# Designing a minibinder for an Actinomadura transcriptional regulator

The target is a helix-turn-helix transcriptional regulator from Actinomadura, or possibly one domain of it.

Target sequence: MVVEPSAARRRLVMEGAVSGRGRLMAHGRVRLDAGKLRRLRLRRGLTVDGLAALTGGRVPARQLWEYEAGRRRCDPARYAQLCRALGVAPPELSEVGIAEAALSDLRHWAGLTADQAAGLLGVSSWSLLRAEREGRLPQGVGRGAFVVAAARAYMCSTRLVEVALRRAESRTTTRN

The starting binder has 79 residues: GEEEFRRLLAEIRRKTKEHPFYAYPLWFEYQGALNLQDRYRAAGGDEEERRRILRELRESKREFNRLIRQIRRRERRER

This is the structural model for those sequences.
Amino acid sequence: MVVEPSAARRRLVMEGAVSGRGRLMAHGRVRLDAGKLRRLRLRRGLTVDGLAALTGGRVPARQLWEYEAGRRRCDPARYAQLCRALGVAPPELSEVGIAEAALSDLRHWAGLTADQAAGLLGVSSWSLLRAEREGRLPQGVGRGAFVVAAARAYMCSTRLVEVALRRAESRTTTRN
Amino acid sequence: GEEEFRRLLAEIRRKTKEHPFYAYPLWFEYQGALNLQDRYRAAGGDEEERRRILRELRESKREFNRLIRQIRRRERRER
């Protein structure tokens, strides 16, 4: 059995310390599973340099080493490039499964930053991040309309969006 | 009845192979269609329940077709 060099397994820190408001997730950070990335690269017979080449240099080898060590934050565009280069769908490199995906995970798997997604949805980035964190929707936006718009923007089912939104709401309802 | 489920399930499986990056939402639709098929079989002679399930299946088919169109547009832009 191969023991990873970083036995403490460093990941992108996906924690929030929003006092009294539930966990703040680092919404610009994809929940990339470093161990899954490393195992899949090795299963494909690729060196880190080889994988970087498959991304067309869009994800340099230095960044790949840091992703596999859990020492670097991965943005949605780079995450998508890794998935495409390895020929896998985004959940396959994620710390979370499809059924447990947060709203931000669905956005990340679509390759979108909060700014990009907010533009597609016609809301501010702040309002979108609040919806992801707290389940509170922008004023004047109906829940059904938001779910349909997000499902279309993220190219996923309305049911996945609904489940993710409900999960965010339950984190918030303990305060009100 | 049963043939509608078989056709949809087969088409979703085929499209999933054609679009590996976007396989996860298609796989999710596949699971939804399987669940409807199971409910359809379990309904037996309850004709009203079977009609309800077939309406849900047609809605599922519309959602799947929408996803496929969006995926194709996105892949053309990413080319």

The target's site spans helices and loops, from Ala80 to Trp109 and from Ala151 to Leu160. Each variant carries one mutation and is compared with the parent, the best design so far. All structures, and all verdicts on whether binding rises, falls or holds, come from computation rather than measurement.

## 1. Is the Phe28 to Arg variant predicted to bind more strongly than the parent?

No, it is predicted to be weaker. The binder's Phe28, in helix 2, rests against the target's Arg159 and Leu160. The variant cannot be placed reliably, but a positive charge beside Arg159 is a plausible problem.

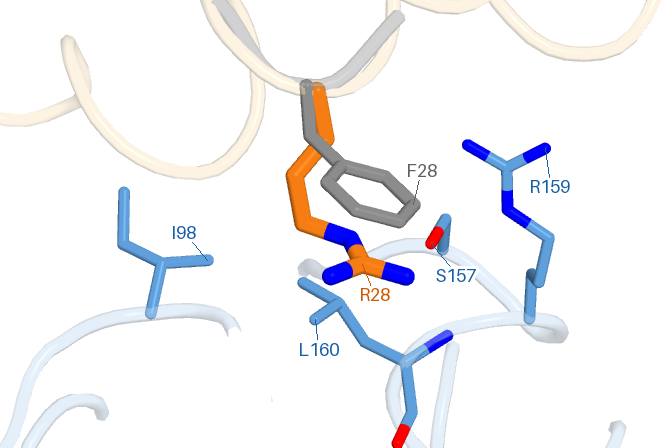
Phe28 to Arg, overlaid on the parent's pose, with the old side chain gray, the new one orange, and target residues including Arg159 and Leu160 blue. Each close-up shows one of several predicted models, with close polar atoms joined by dashes; a bond that most other predictions lack is treated as absent in the text.

## 2. Is the Gln70 to Lys variant predicted to be the better binder?

No, it is predicted to be worse. The binder's Gln70, in helix 3, lies against the target's Arg152 and hydrogen-bonds to its backbone. Lysine leaves the binding mode uncertain, perhaps because it replaces a neutral amide with a charge that repels Arg152.

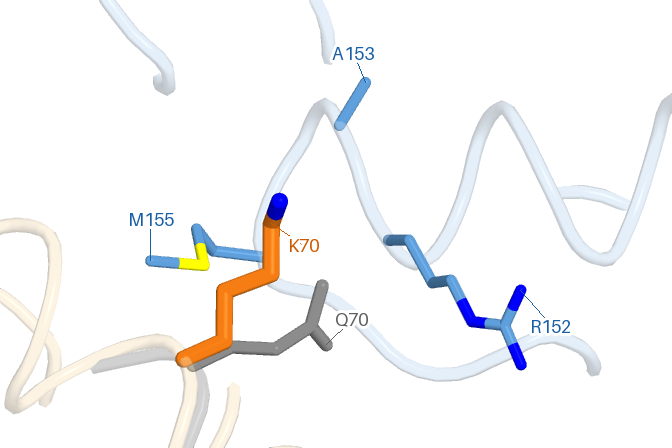
Gln70 to Lys, with the target's Arg152, Ala153 and Met155.

## 3. How does Phe21 to Met affect the modelled bound state?

It is greatly destabilised. From a binder loop, Phe21 contacts the target's Cys83, Arg84 and Pro90. No dependable complex emerges with methionine, which suggests that a flexible hydrophobic chain cannot replace the flat ring.

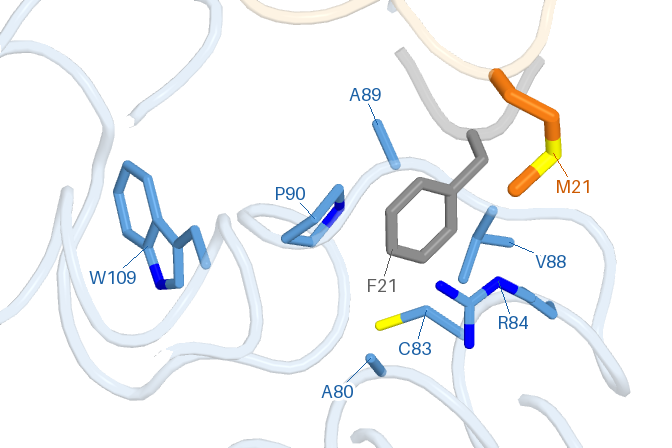
Phe21 to Met, with target residues including Cys83, Arg84 and Pro90.

## 4. Is the Tyr24 to Arg variant expected to bind more strongly than the parent?

No, weaker binding is expected. The binder's Tyr24, in helix 2, nestles among the target's Pro91, Ile98, Trp109, Cys156 and Leu160. The variant's position is unresolved, and burying a charge in this nonpolar pocket is probably costly.

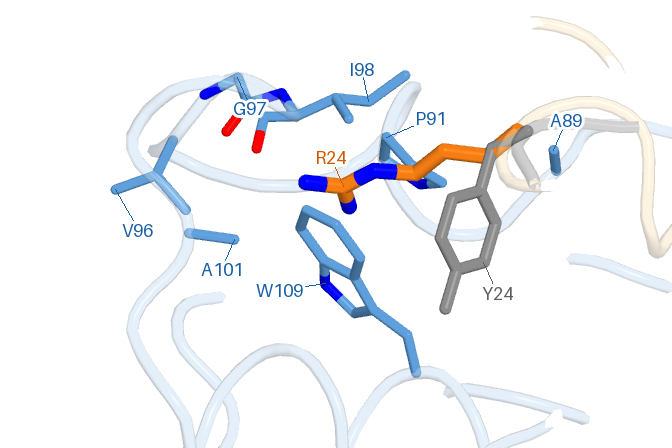
Tyr24 to Arg, overlaid on the parent's pose, with target residues including Pro91, Ile98 and Trp109.

## 5. Does Phe28 to Lys give a better predicted binder?

No, a far worse one. The ring that meets the target's Arg159 and Leu160 is gone, and no clear arrangement is found. As with arginine, repulsion from Arg159 may contribute.

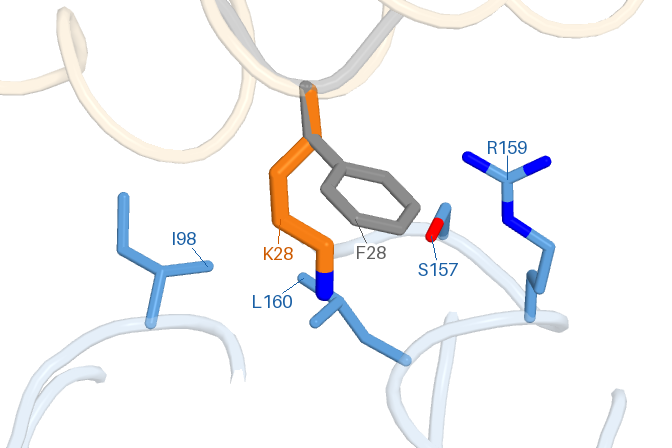
Phe28 to Lys, overlaid on the parent's pose, with the target's Ile98, Ser157, Arg159 and Leu160.

## 6. What does Glu29 to Thr do to the computed bound state?

It destabilises it severely. The binder's Glu29, in helix 2, only grazes the target's Ser157, and the variant has no trustworthy placement. So light a contact does not explain so large a loss.

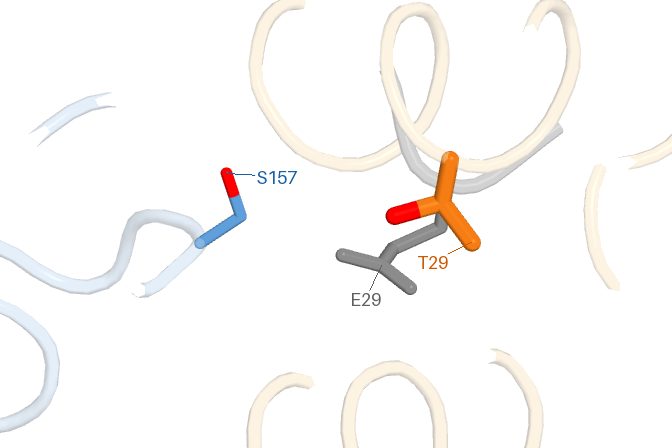
Glu29 to Thr, with the target's Ser157.

## 7. Is the Glu29 to Tyr variant a stronger binder than the parent in the model?

No, the model makes it weaker and leaves its docking uncertain. The faint contact with the target's Ser157 again explains little. Both replacements remove a negative charge, which might matter near the target's Arg159.

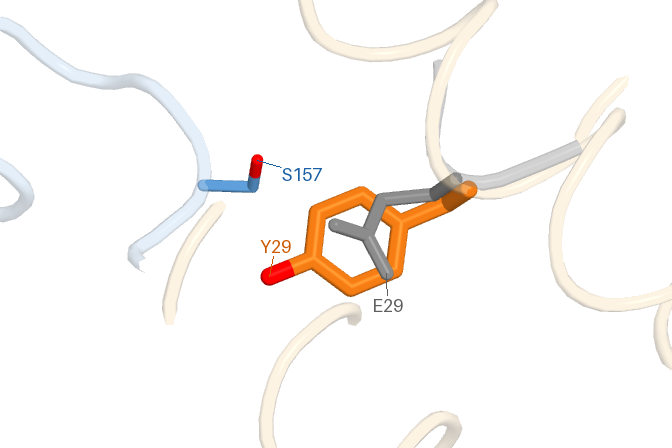
Glu29 to Tyr, overlaid on the parent's pose, with the target's Ser157.

## 8. Is the Phe28 to Ser variant predicted to be the better binder?

No, it is predicted to be comparable. Serine keeps the contact with the target's Leu160 and hydrogen-bonds to Ser157 and Arg159, while the binder's Tyr24 gains a contact with the target's Pro90. These gains seem to offset the lost ring, but the parent keeps Phe28.

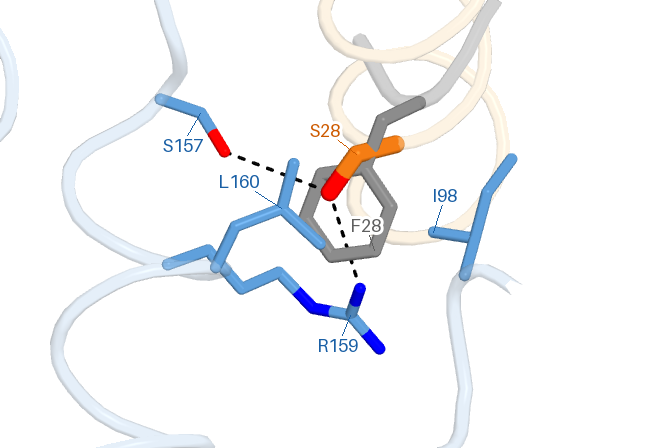
Phe28 to Ser, with the target's Ile98, Ser157, Arg159 and Leu160.

## 9. What is the impact of Tyr24 to Ile on the modelled bound state?

It is destabilised, and the binder's placement becomes doubtful. Isoleucine is nonpolar, but probably too short to span the target's pocket from Pro91 to Trp109 and Leu160 as tyrosine does.

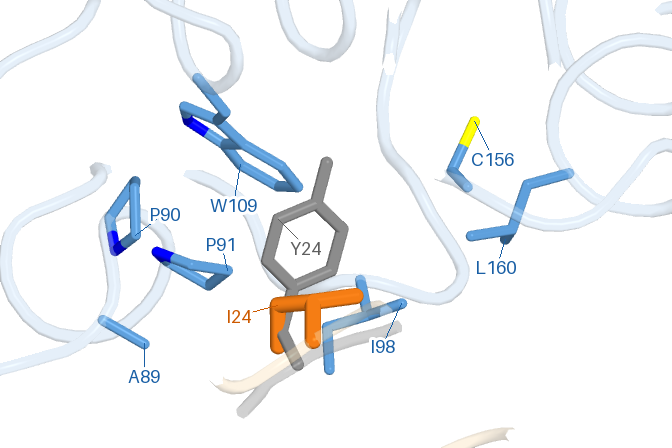
Tyr24 to Ile, with target residues including Pro91, Ile98, Trp109 and Leu160.

## 10. Is the Phe28 to Gly variant predicted to bind more strongly than the parent?

No, it is predicted to be weaker, with no reliable complex. Glycine offers the target's Arg159 and Leu160 neither phenylalanine's surface nor serine's hydroxyl, and it may also loosen the binder's helix 2.

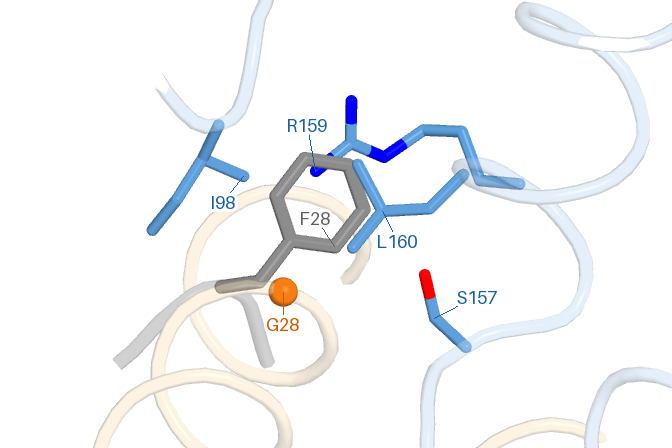
Phe28 to Gly, with the target's Ile98, Ser157, Arg159 and Leu160.

## 11. Is the Tyr24 to Met variant expected to be the better binder?

No, it is expected to be far worse, and its contacts cannot be established. Taken with isoleucine, this suggests that the target's pocket around Ile98 and Trp109 needs a broad, rigid ring as well as hydrophobicity.

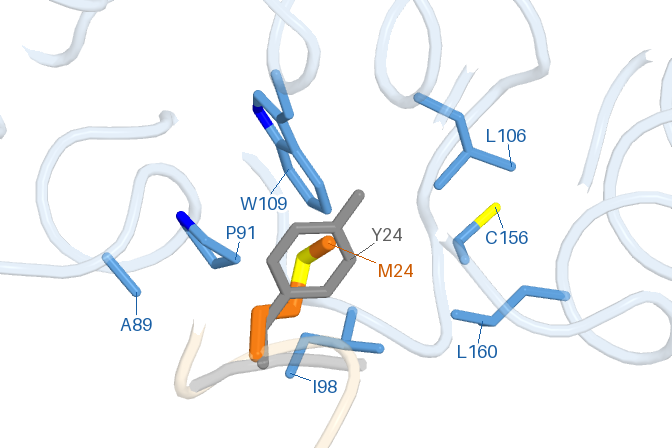
Tyr24 to Met, overlaid on the parent's pose, with target residues including Pro91, Ile98 and Trp109.

## 12. How does Arg74 to Lys affect the computed bound state?

It is greatly stabilised, and this variant becomes the parent. At position 74, in the binder's helix 3, both side chains lie against the target's Met155 and both are positive. Lysine's slimmer tip may fit more easily, but the unchanged contact does not account for the gain.

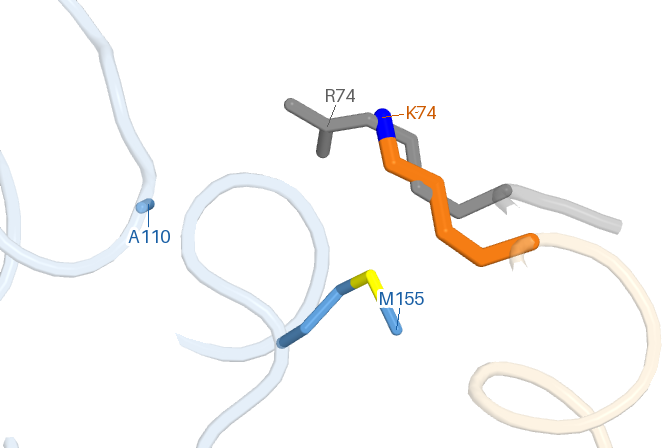
Arg74 to Lys, with the target's Ala110 and Met155.

## 13. Is the Phe28 to Asn variant predicted to bind more strongly than the parent?

No, it is predicted to be much weaker. In the new parent, Phe28 touches the target's Ile98 as well as Arg159 and Leu160. Asparagine yields no convincing arrangement, so polarity alone seems insufficient to reproduce serine's result, although that came from the earlier parent.

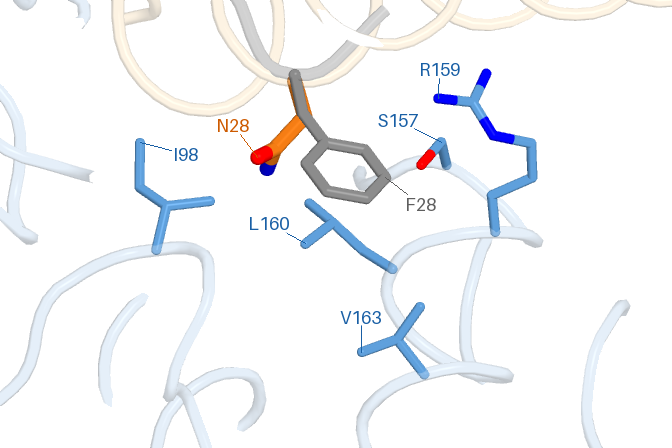
Phe28 to Asn, overlaid on the parent's pose, with target residues including Ile98, Arg159 and Leu160.

## 14. Does Tyr24 to Trp give a better predicted binder?

Yes, it is predicted to be better, and Trp24 joins Lys74 in the parent. Tryptophan retains the target's Pro91, Ile98, Trp109 and Cys156, gives up Leu160, and reaches Pro90 and Leu106. The larger ring system probably fills this nonpolar pocket more completely.

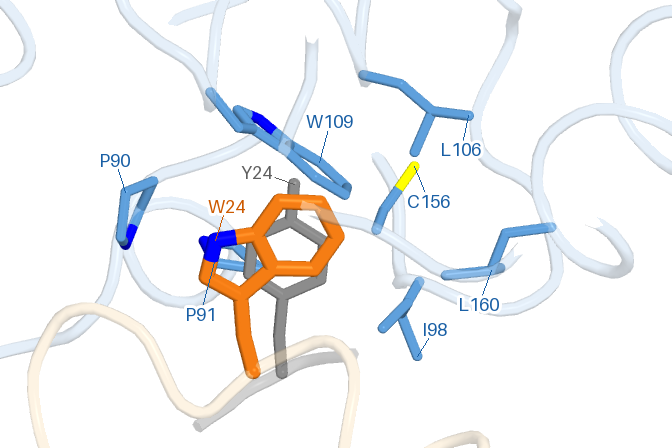
Tyr24 to Trp, with target residues including Pro90, Pro91, Ile98, Leu106 and Trp109.

## 15. What does Trp27 to Tyr do to the modelled bound state?

It destabilises it. The binder's Trp27, in helix 2, starts out against the target's Ile98 but in this parent lies along Ala89, Pro91 and Glu92. Tyrosine makes no lasting contact with the target, presumably because its smaller ring cannot cover that surface.

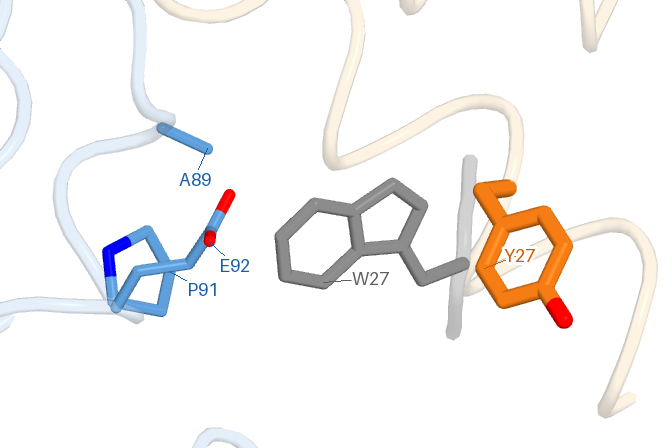
Trp27 to Tyr, with the target's Ala89, Pro91 and Glu92.

## 16. Is the Arg72 to Glu variant expected to bind more strongly than the parent?

No, it is expected to be about equivalent, and the parent keeps Arg72. Neither side chain at this position in the binder's helix 3 touches the target consistently, which likely explains why reversing the charge matters so little.

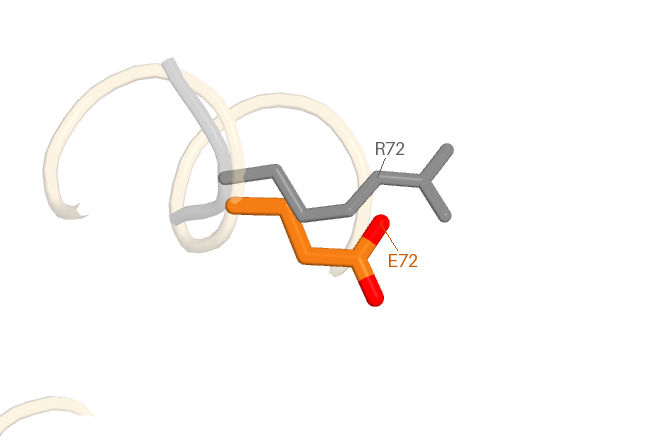
Arg72 to Glu, with no target residue near enough to be drawn.

## What does this target want from a binder?

The best design carries Arg74 to Lys and Tyr24 to Trp. It is predicted to bind far better than the start, and its interface is modelled with confidence.

Final sequence: GEEEFRRLLAEIRRKTKEHPFYAWPLWFEYQGALNLQDRYRAAGGDEEERRRILRELRESKREFNRLIRQIRRKERRER

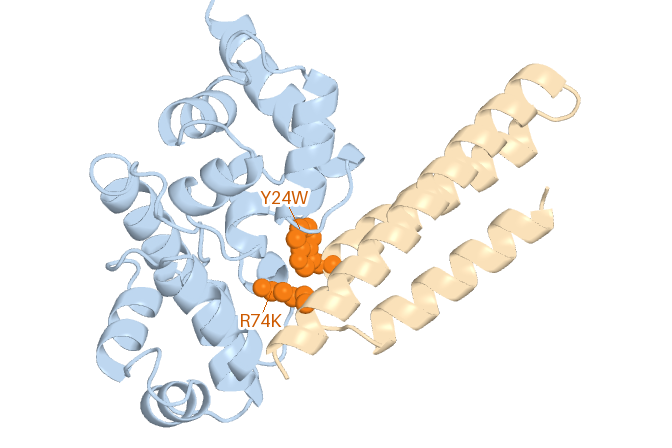
The final complex, with the target pale blue, the binder pale orange, and the changed side chains Trp24 and Lys74 as orange spheres.

The predictions favor an aromatic face on the binder's helix 2 and the loop before it. Phe21 covers the target's Cys83, Arg84 and Pro90, Trp24 fills the pocket around Ile98, Leu106 and Trp109, and Trp27 lies along Ala89, Pro91 and Glu92. Position 28 suits phenylalanine against the target's Arg159 and Leu160, with serine the only comparable substitute tried. Glutamate is preferred at 29, and in the final model it hydrogen-bonds to the target's Ser157.

On helix 3, the predictions favor Gln70 for its hydrogen bond to the backbone of the target's Arg152, and lysine over arginine at 74 beside the target's Met155. The binder's Leu67 and Ile71 also contact Met155, while its Tyr22 hydrogen-bonds to the target's Arg84 and its Glu78 forms a salt bridge there, though none of these is tested by mutation.

The predictions disfavor positive charge at binder positions 24, 28 and 70, nonaromatic replacements at 21 and 24, a smaller ring at 27, glycine or asparagine at 28, and threonine or tyrosine at 29.